Side-chain substitutions in a nanobody against thioredoxin

The target is thioredoxin from Saganbacteria: MHNYQSTKGISDLSVALKSGRPVVVKLGADWCPPCRQMKPILTELKQELDGKAVILDLDIEKNRDLAKQFKVTLIPTTIFYDKSGKVKSVKVGFLSKQQIKRELGL

The starting nanobody, numbered sequentially along its chain, is: QVQLVESGGGLVQAGDSLRLACAASGITLRYYAIGWFRQAPGKEREYIARISSGDGSTYYADSVKGRYTISRDNAKNTAYLQMNSLKPEDTANYYCAAKKFLLINGIPLMEVYWGQGTQVTVSS

Co-folded model of the target and the binder:
Amino acid sequence: MHNYQSTKGISDLSVALKSGRPVVVKLGADWCPPCRQMKPILTELKQELDGKAVILDLDIEKNRDLAKQFKVTLIPTTIFYDKSGKVKSVKVGFLSKQQIKRELGL
Amino acid sequence: QVQLVESGGGLVQAGDSLRLACAASGITLRYYAIGWFRQAPGKEREYIARISSGDGSTYYADSVKGRYTISRDNAKNTAYLQMNSLKPEDTANYYCAAKKFLLINGIPLMEVYWGQGTQVTVSS
């Protein structure tokens, strides 16, 4: 089973960063309206980019270590990792599907 | 520099009461909704209480309803969680959070800050 039990986002990210694929991490919350607006976009991208990029929609309250690492105080915040697992960019605020694909070079 | 600092945790007996405090610096807590969360080892974090910034309306999870009371003292820039009739299953790290809706250059965002937590251990 996953090493996901109590810090789920950190565990999922660790696996994703070893995948050899770009990784997109959105930190948000269900009580955050612009974060909720991104949910269907990320669901579509997970299907569309299956095998090409890893998309993680993480709850910031369940992923406080990651939020601390990036000093996140404004949500949604989206972190883009390249396929080697290195941070490429960090974007604050709502992102459209087109904006996310453009950041991924697609 | 914004900080939320929790205090008031400790080791107590079942049936005891504790009062947790969440002291803020670097922000004016009056303008934020305040939430309390708890997390026991191996368990998911639980959102247990909230007080709004506006009318002061409150929310409590069923697990603590009737035993816990959230409040704030804006003059002291501090929020409180009064915990009565404590049970061993209330053992957890307790965290406060402050949340506010923002519009920055037309972009809707939520500002959020957390404390580092305070441990509450309830022995039987």

All structures and binding effects described here come from prediction, and none has been measured.

1. Q: What happens when the nanobody's Glu111, in its CDR3 loop, changes to Phe? A: The candidate comes out far behind in the prediction, and the starting design remains the baseline. Glu111 rests against the target's Leu74, which might seem a good neighbour for an aromatic ring. With Phe, however, no reliable complex emerges, so there are no new contacts to explain the loss.

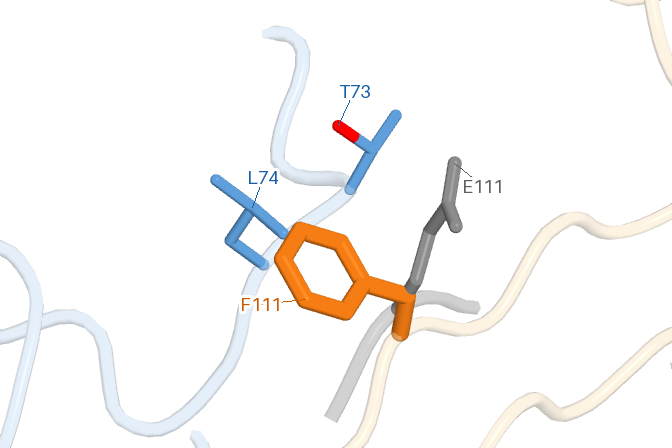
Glu111 to Phe, overlaid on the earlier pose near Thr73 and Leu74, with the old side chain gray, the new one orange and target residues blue. Each close-up shows one of several predicted models, with close polar atoms joined by dashes; the text goes by what most predictions agree on, which may be fewer bonds.

2. Q: How does Leu109 to Met, also in CDR3, fare? A: It is predicted to be beneficial and joins the baseline. Leu lies against the target's Val92 and Gly93; Met keeps both and also reaches Leu74. Next door, the nanobody's Pro108 gains packing and a backbone hydrogen bond with target Phe94. The longer, flexible side chain probably fits this nonpolar patch better and lets the loop settle.

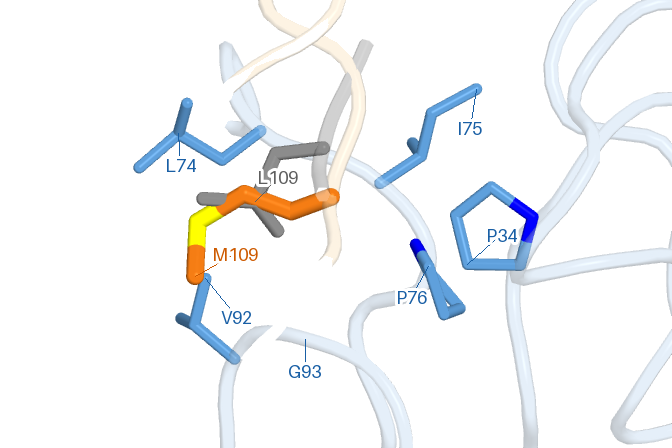
Leu109 to Met, with target Leu74, Val92 and Gly93.

3. Q: What of Phe101 to Trp, Leu102 to Gly, Ile107 to Val and Pro108 to Leu together? A: This CDR3 set is predicted to be strongly deleterious and is dropped. In the baseline, Phe101 and Leu102 only graze the target, Ile107 meets its Gly93, and Pro108 sits against its Pro34 and Phe94. The candidate has no dependable pose. Removing a proline and adding a glycine could loosen the loop, but no substitution can be singled out.

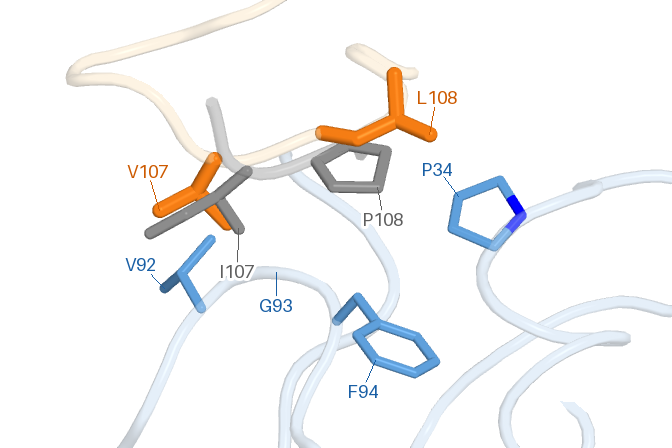
Pro108 to Leu and Ile107 to Val, near target Pro34, Gly93 and Phe94.

4. Q: Where do Phe101 to Leu, Pro108 to Phe, Val112 to Ile and Tyr113 to Ser leave the design? A: It comes out behind in the prediction, so the baseline holds. Leu101 now packs on target Pro34, but Phe108 keeps only the backbone bond to Phe94, without the packing. Ile112 trades target Ile75 for Thr73, Ser113 lets go of Thr73, and the nanobody's Met110 loses its packing on Ile75. These losses plausibly outweigh the gains.

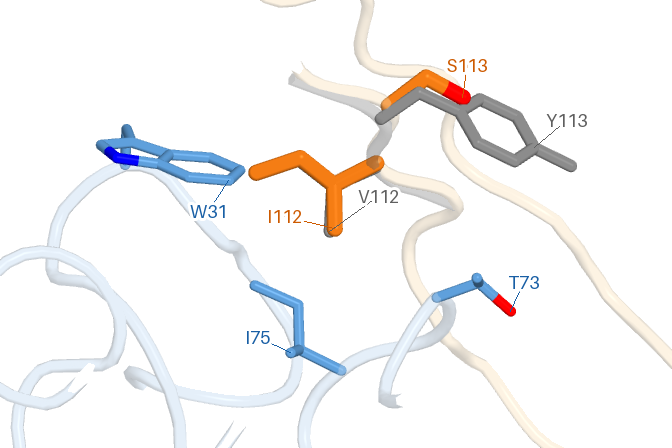
Val112 to Ile and Tyr113 to Ser, with target Trp31, Thr73 and Ile75.

5. Q: What follows from Lys99 to Phe, Phe101 to Leu, Pro108 to Val and Val112 to Tyr? A: The combination is predicted to be neutral and is not adopted. Phe99 touches target Trp31 as Lys did, Leu101 covers Pro33 and Pro34, and Tyr112 extends to Ile60. Against that, Tyr112 lacks the backbone hydrogen bond to target Thr73, and Val108 no longer packs on Phe94. Gains and losses appear to cancel.

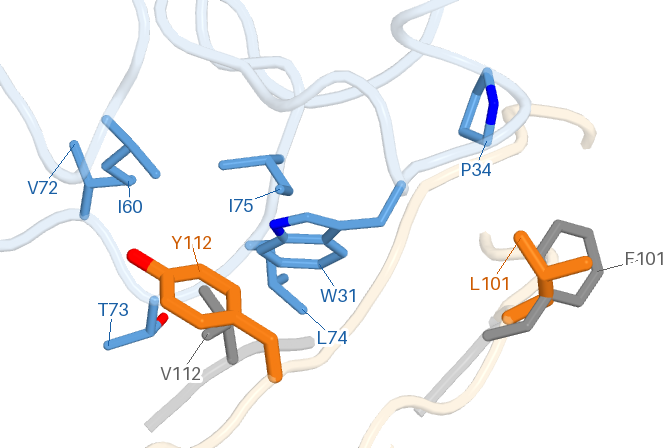
Val112 to Tyr and Phe101 to Leu, with target Trp31, Pro34, Ile60 and Thr73.

6. Q: And Ala33 to Thr, Lys99 to Leu, Leu103 to Ile and Glu111 to Leu? A: The candidate comes out ahead in the prediction, and all four substitutions enter the baseline. Leu99 stays on target Trp31, while Leu111 adds Thr73 to the existing Leu74 contact. Framework Phe37 and Tyr47 close on Trp31 too, although Trp114 leaves target Ile60 and Arg64. Replacing charges beside nonpolar surface is a likely reason, since positions 33 and 103 make no steady contact, but the credit cannot be divided.

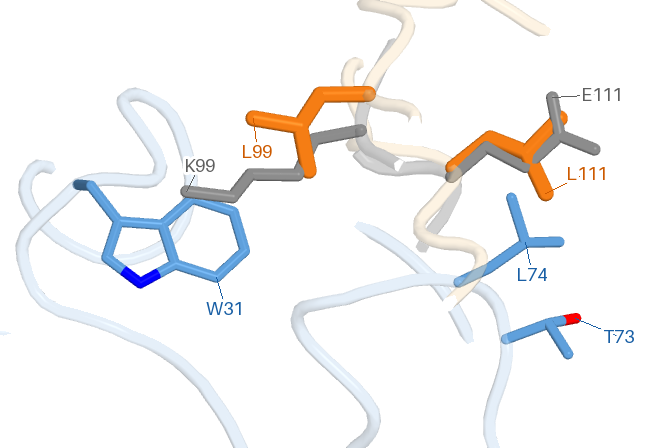
Glu111 to Leu and Lys99 to Leu, with target Trp31, Thr73 and Leu74.

7. Q: What is the effect of Leu99 to Phe, Ile107 to Leu, Pro108 to Tyr and Leu111 to Asp? A: The prediction puts this candidate far behind, and it is set aside. All four original residues touch the target, at Trp31, Gly93, Pro34 and Phe94, and Thr73 and Leu74 respectively. No trustworthy pose remains. Placing a charge beside target Leu74 may be costly, as may losing the proline, though neither is tested alone.

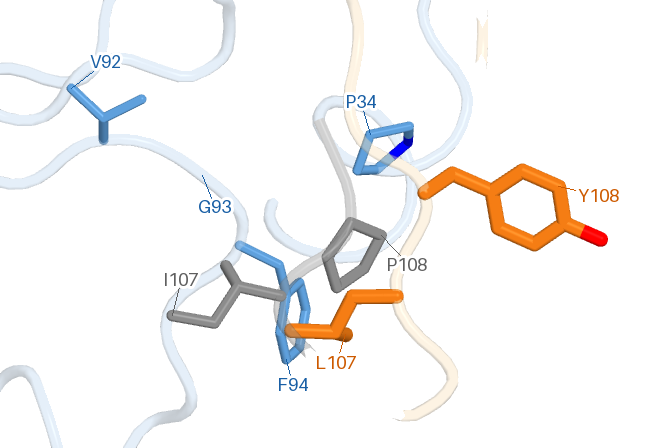
Pro108 to Tyr and Ile107 to Leu, overlaid on the earlier pose near target Pro34, Gly93 and Phe94.

8. Q: How does Val112 to Trp do on its own? A: It is predicted to be deleterious, so Val stays. Trp retains the packing on target Trp31 and Ile75 and the backbone bond to Thr73, and it also reaches Ile60 and Glu61. The contacts do not explain the setback; perhaps the large ring fits only with strain. Touching more of the target does not guarantee a better design.

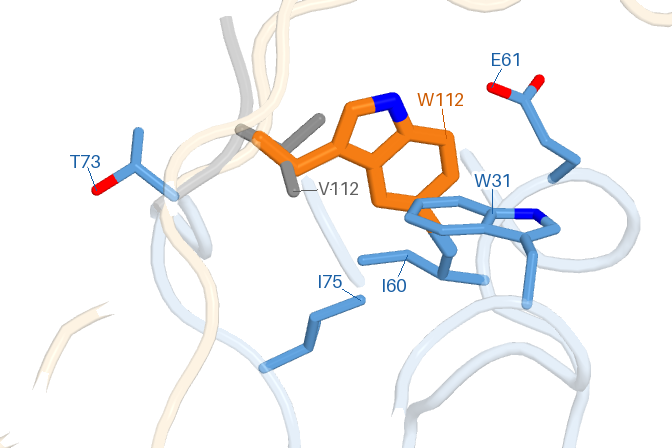
Val112 to Trp, among target Trp31, Ile60, Glu61, Thr73 and Ile75.

9. Q: What does Met109 to Thr do? A: Thr comes out behind in the prediction, and Met is kept. The shorter side chain still meets target Leu74 and Gly93 but no longer reaches Val92. The nanobody's Ile107 picks up target Phe94, apparently too little to compensate. A small, partly polar residue seems to leave this nonpolar patch underfilled.

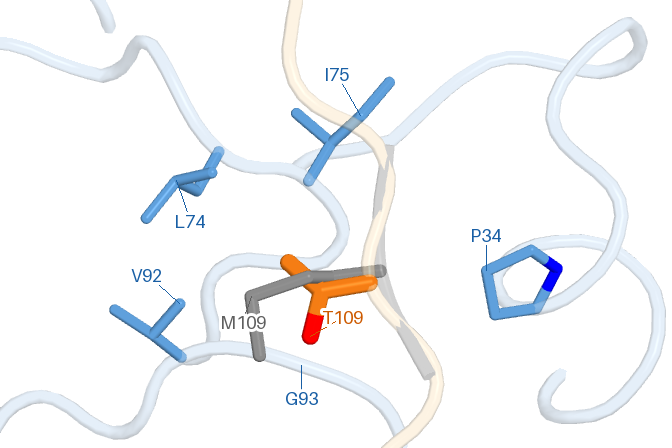
Met109 to Thr, with target Leu74, Val92 and Gly93.

10. Q: What comes of Ile34 to Val, in CDR1, with Phe101 to Asn? A: The pair is predicted to be beneficial and becomes part of the baseline. Position 34 has no steady target contact in either form. Phe101 packs on target Pro34, whereas Asn only brushes Pro33, and the nanobody's Met110 loses its own Pro33 contact. Less packing offers no explanation for the gain, which could arise within the nanobody from either substitution.

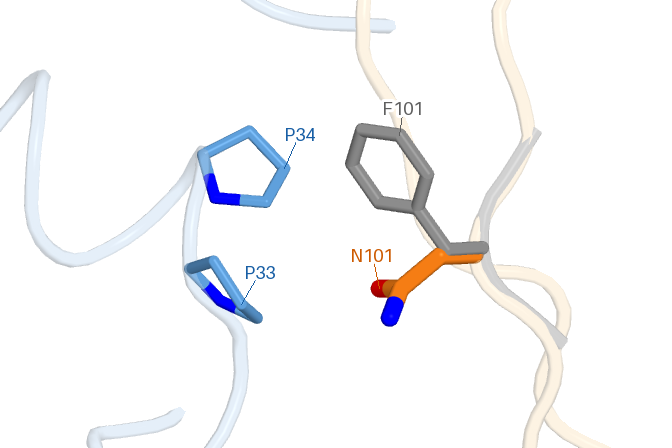
Phe101 to Asn, beside target Pro33 and Pro34.

11. Q: How do Leu99 to Trp and Met109 to Ser compare with the baseline? A: They come out behind in the prediction and are discarded. Trp99 contacts target Trp31 just as Leu does. Ser109 loses Val92 and merely skims Leu74, Gly93 and their neighbours. Although the nanobody's Ile104 and Met110 gain packing, the result fits the idea that position 109 needs reach. Trp99 may also contribute.

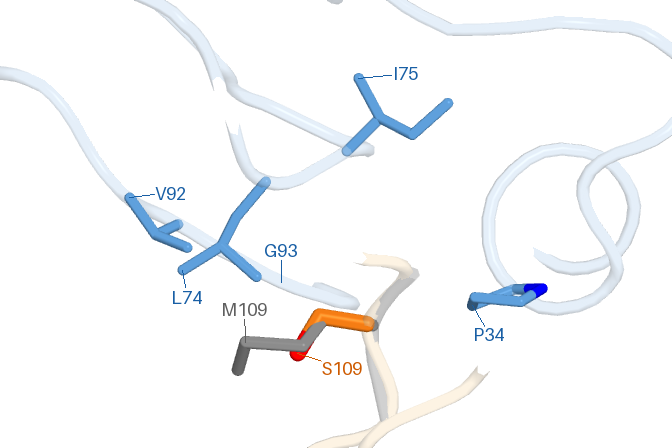
Met109 to Ser, with target Leu74, Val92 and Gly93.

12. Q: What happens with Leu99 to Tyr, Leu102 to Tyr, Leu111 to Phe and Val112 to Tyr? A: These are predicted to be strongly deleterious, leaving the baseline unchanged. Tyr99 stays on target Trp31, Tyr102 makes no steady contact, and Phe111 holds Leu74 but loses Thr73. Tyr112 adds target Ile60 and a hydrogen bond to Glu61, while framework Trp114 comes off Trp31 and Glu61. The rings may crowd the interface, and Phe111 has already fared badly alone.

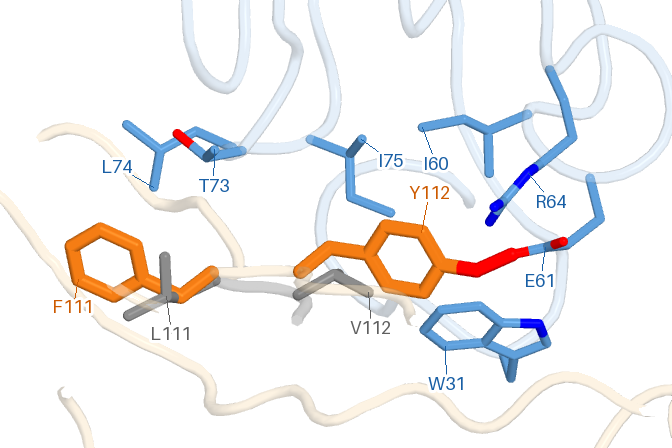
Val112 to Tyr and Leu111 to Phe, with target Trp31, Ile60, Glu61, Thr73 and Leu74.

13. Q: What about Ile107 to Val with Met109 to Tyr? A: In the prediction the pair comes out behind, and neither is retained. Val107 still meets target Gly93, and Tyr109 touches Leu74, Val92 and Gly93 as Met does. With the partners unchanged, the cause is unclear. A rigid ring may follow this surface less closely than Met's flexible chain.

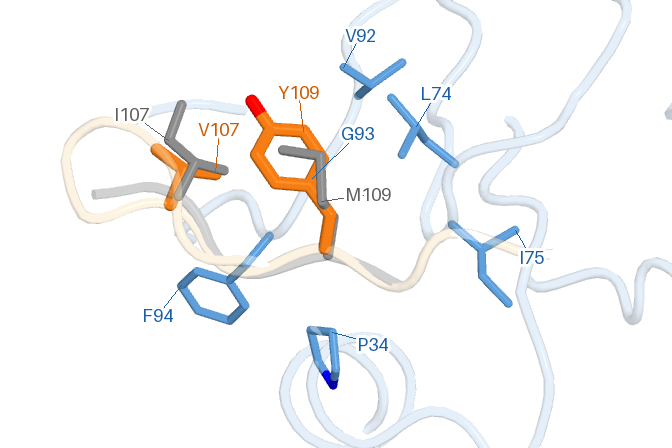
Met109 to Tyr and Ile107 to Val, with target Leu74, Val92 and Gly93.

14. Q: What results from Leu111 to Asn and Val112 to Tyr? A: The candidate is predicted to be deleterious and goes no further. Asn111 keeps target Leu74 but gives up Thr73. Tyr112 gains Ile60 yet loses the backbone hydrogen bond to Thr73, and framework Phe37 leaves target Glu61. Both substituted positions thus release Thr73, a plausible source of the decline.

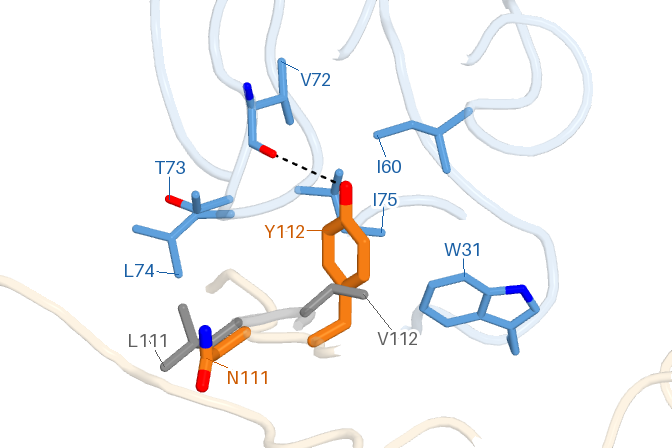
Val112 to Tyr and Leu111 to Asn, with target Trp31, Ile60, Thr73 and Leu74.

15. Q: How does the design respond to Leu99 to Ser, Leu102 to Thr, Ile107 to Ser and Leu111 to Arg? A: It comes out behind in the prediction, and the baseline stands. Ser99 has only a faint contact with target Trp31, and Thr102 remains marginal at Leu74. Ser107 swaps packing on Gly93 for a hydrogen bond to the Phe94 backbone, while Arg111 bonds to Thr73. Polar groups must shed water to make such bonds, so these probably fail to repay the lost nonpolar packing.

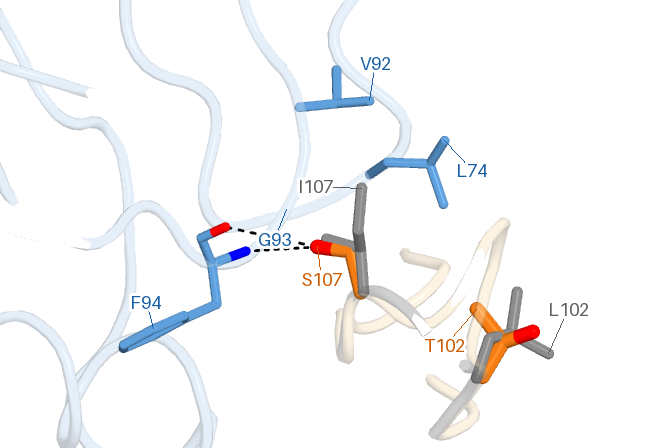
Ile107 to Ser and Leu102 to Thr, with target Leu74, Gly93 and Phe94.

16. Q: What does Gly56 to Asn, in CDR2, change? A: It is predicted to be neutral, and Gly remains. Neither residue has a lasting contact with the target, which fits the flat result. Framework Phe37 loses its contact with target Glu61 at no evident cost.

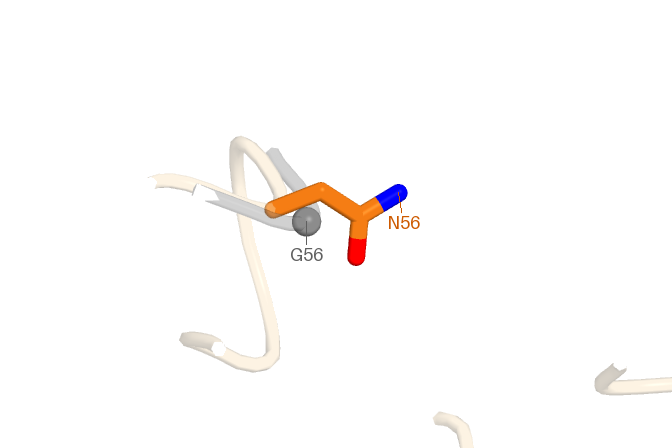
Gly56 to Asn, with no target residue near enough to be drawn.

17. Q: What is the outcome of Leu99 to Phe, Asn101 to Phe, Ile107 to Val and Met109 to Ile? A: The set comes out far behind in the prediction and is not kept. Phe99 and Ile109 retain their predecessors' partners, Phe101 returns to target Pro34, and Val107 adds Phe94. The nanobody's Met110 shifts its packing from target Trp31 to Ile75, and Phe37 leaves Glu61. These shifts hardly explain so large a drop, though the candidate does alter positions 99, 101 and 109, all changed in earlier gains.

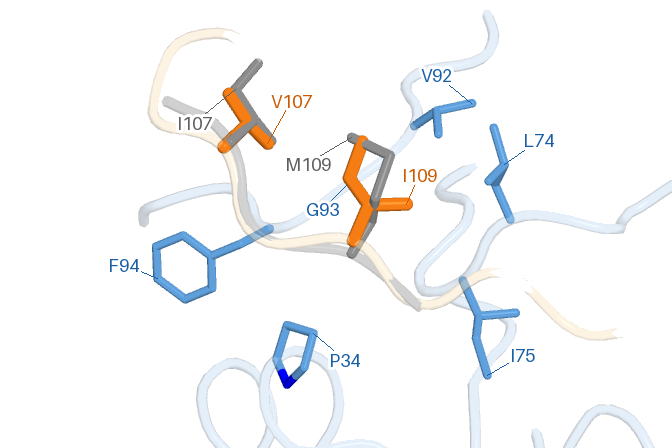
Met109 to Ile and Ile107 to Val, with target Leu74, Val92, Gly93 and Phe94.

18. Q: How do Leu99 to Val and Leu102 to Ile fare? A: They are predicted to be deleterious, so both leucines stay. Ile102 firms up a slight contact with target Leu74. Val99 still touches target Trp31, but framework Tyr47 no longer does. The shorter side chain may support the cluster around that tryptophan less well, although the two substitutions are not separated.

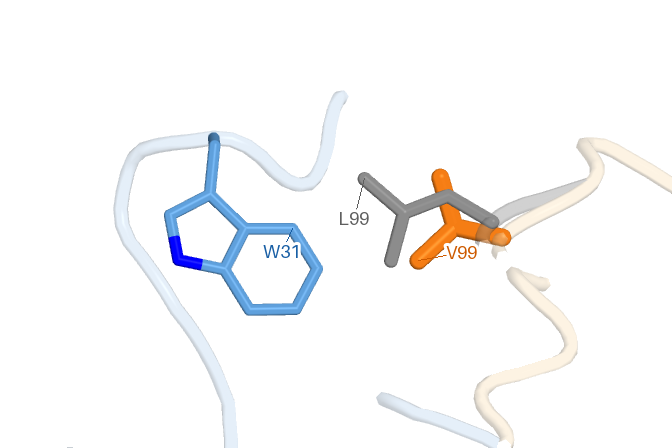
Leu99 to Val, beside target Trp31.

The best design is candidate 10, which comes out far ahead of the start in the prediction and has a confidently modelled interface. It carries Ala33 to Thr, Ile34 to Val, Lys99 to Leu, Phe101 to Asn, Leu103 to Ile, Leu109 to Met and Glu111 to Leu.

Its sequence is: QVQLVESGGGLVQAGDSLRLACAASGITLRYYTVGWFRQAPGKEREYIARISSGDGSTYYADSVKGRYTISRDNAKNTAYLQMNSLKPEDTANYYCAALKNLIINGIPMMLVYWGQGTQVTVSS

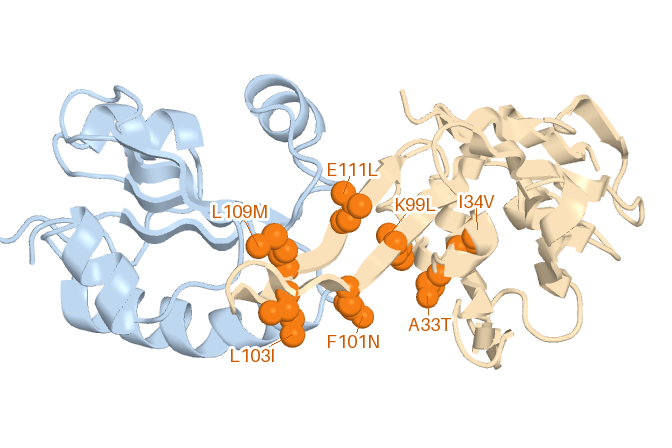
The whole final complex, with the target pale blue, the nanobody pale orange and side chains that differ from the start as orange spheres.

The predictions favor a mostly nonpolar CDR3 stretch held to the target by backbone hydrogen bonds, from the nanobody's Pro108, Met110 and Val112 to target Phe94, Ile75 and Thr73 respectively. They also favor surrounding target Trp31 with Leu99, Met110 and Val112 and with framework Phe37, Tyr47 and Trp114. Framework Glu44 adds a salt bridge to target Lys62.

The clearest preference is for long, flexible Met at position 109, spanning target Leu74, Val92 and Gly93. Compact Val at 112 also does better than Trp in a direct comparison. Leu at 99 and 111, Asn at 101, Ile at 107 and Pro at 108 are favored too, though mostly on evidence from grouped substitutions.

The predictions argue against short polar residues at 109, Phe at 111, Trp at 112, and trading nonpolar packing for side-chain hydrogen bonds. On this target they favor side chains that fit and preserve the backbone pairing over larger ones that simply touch more.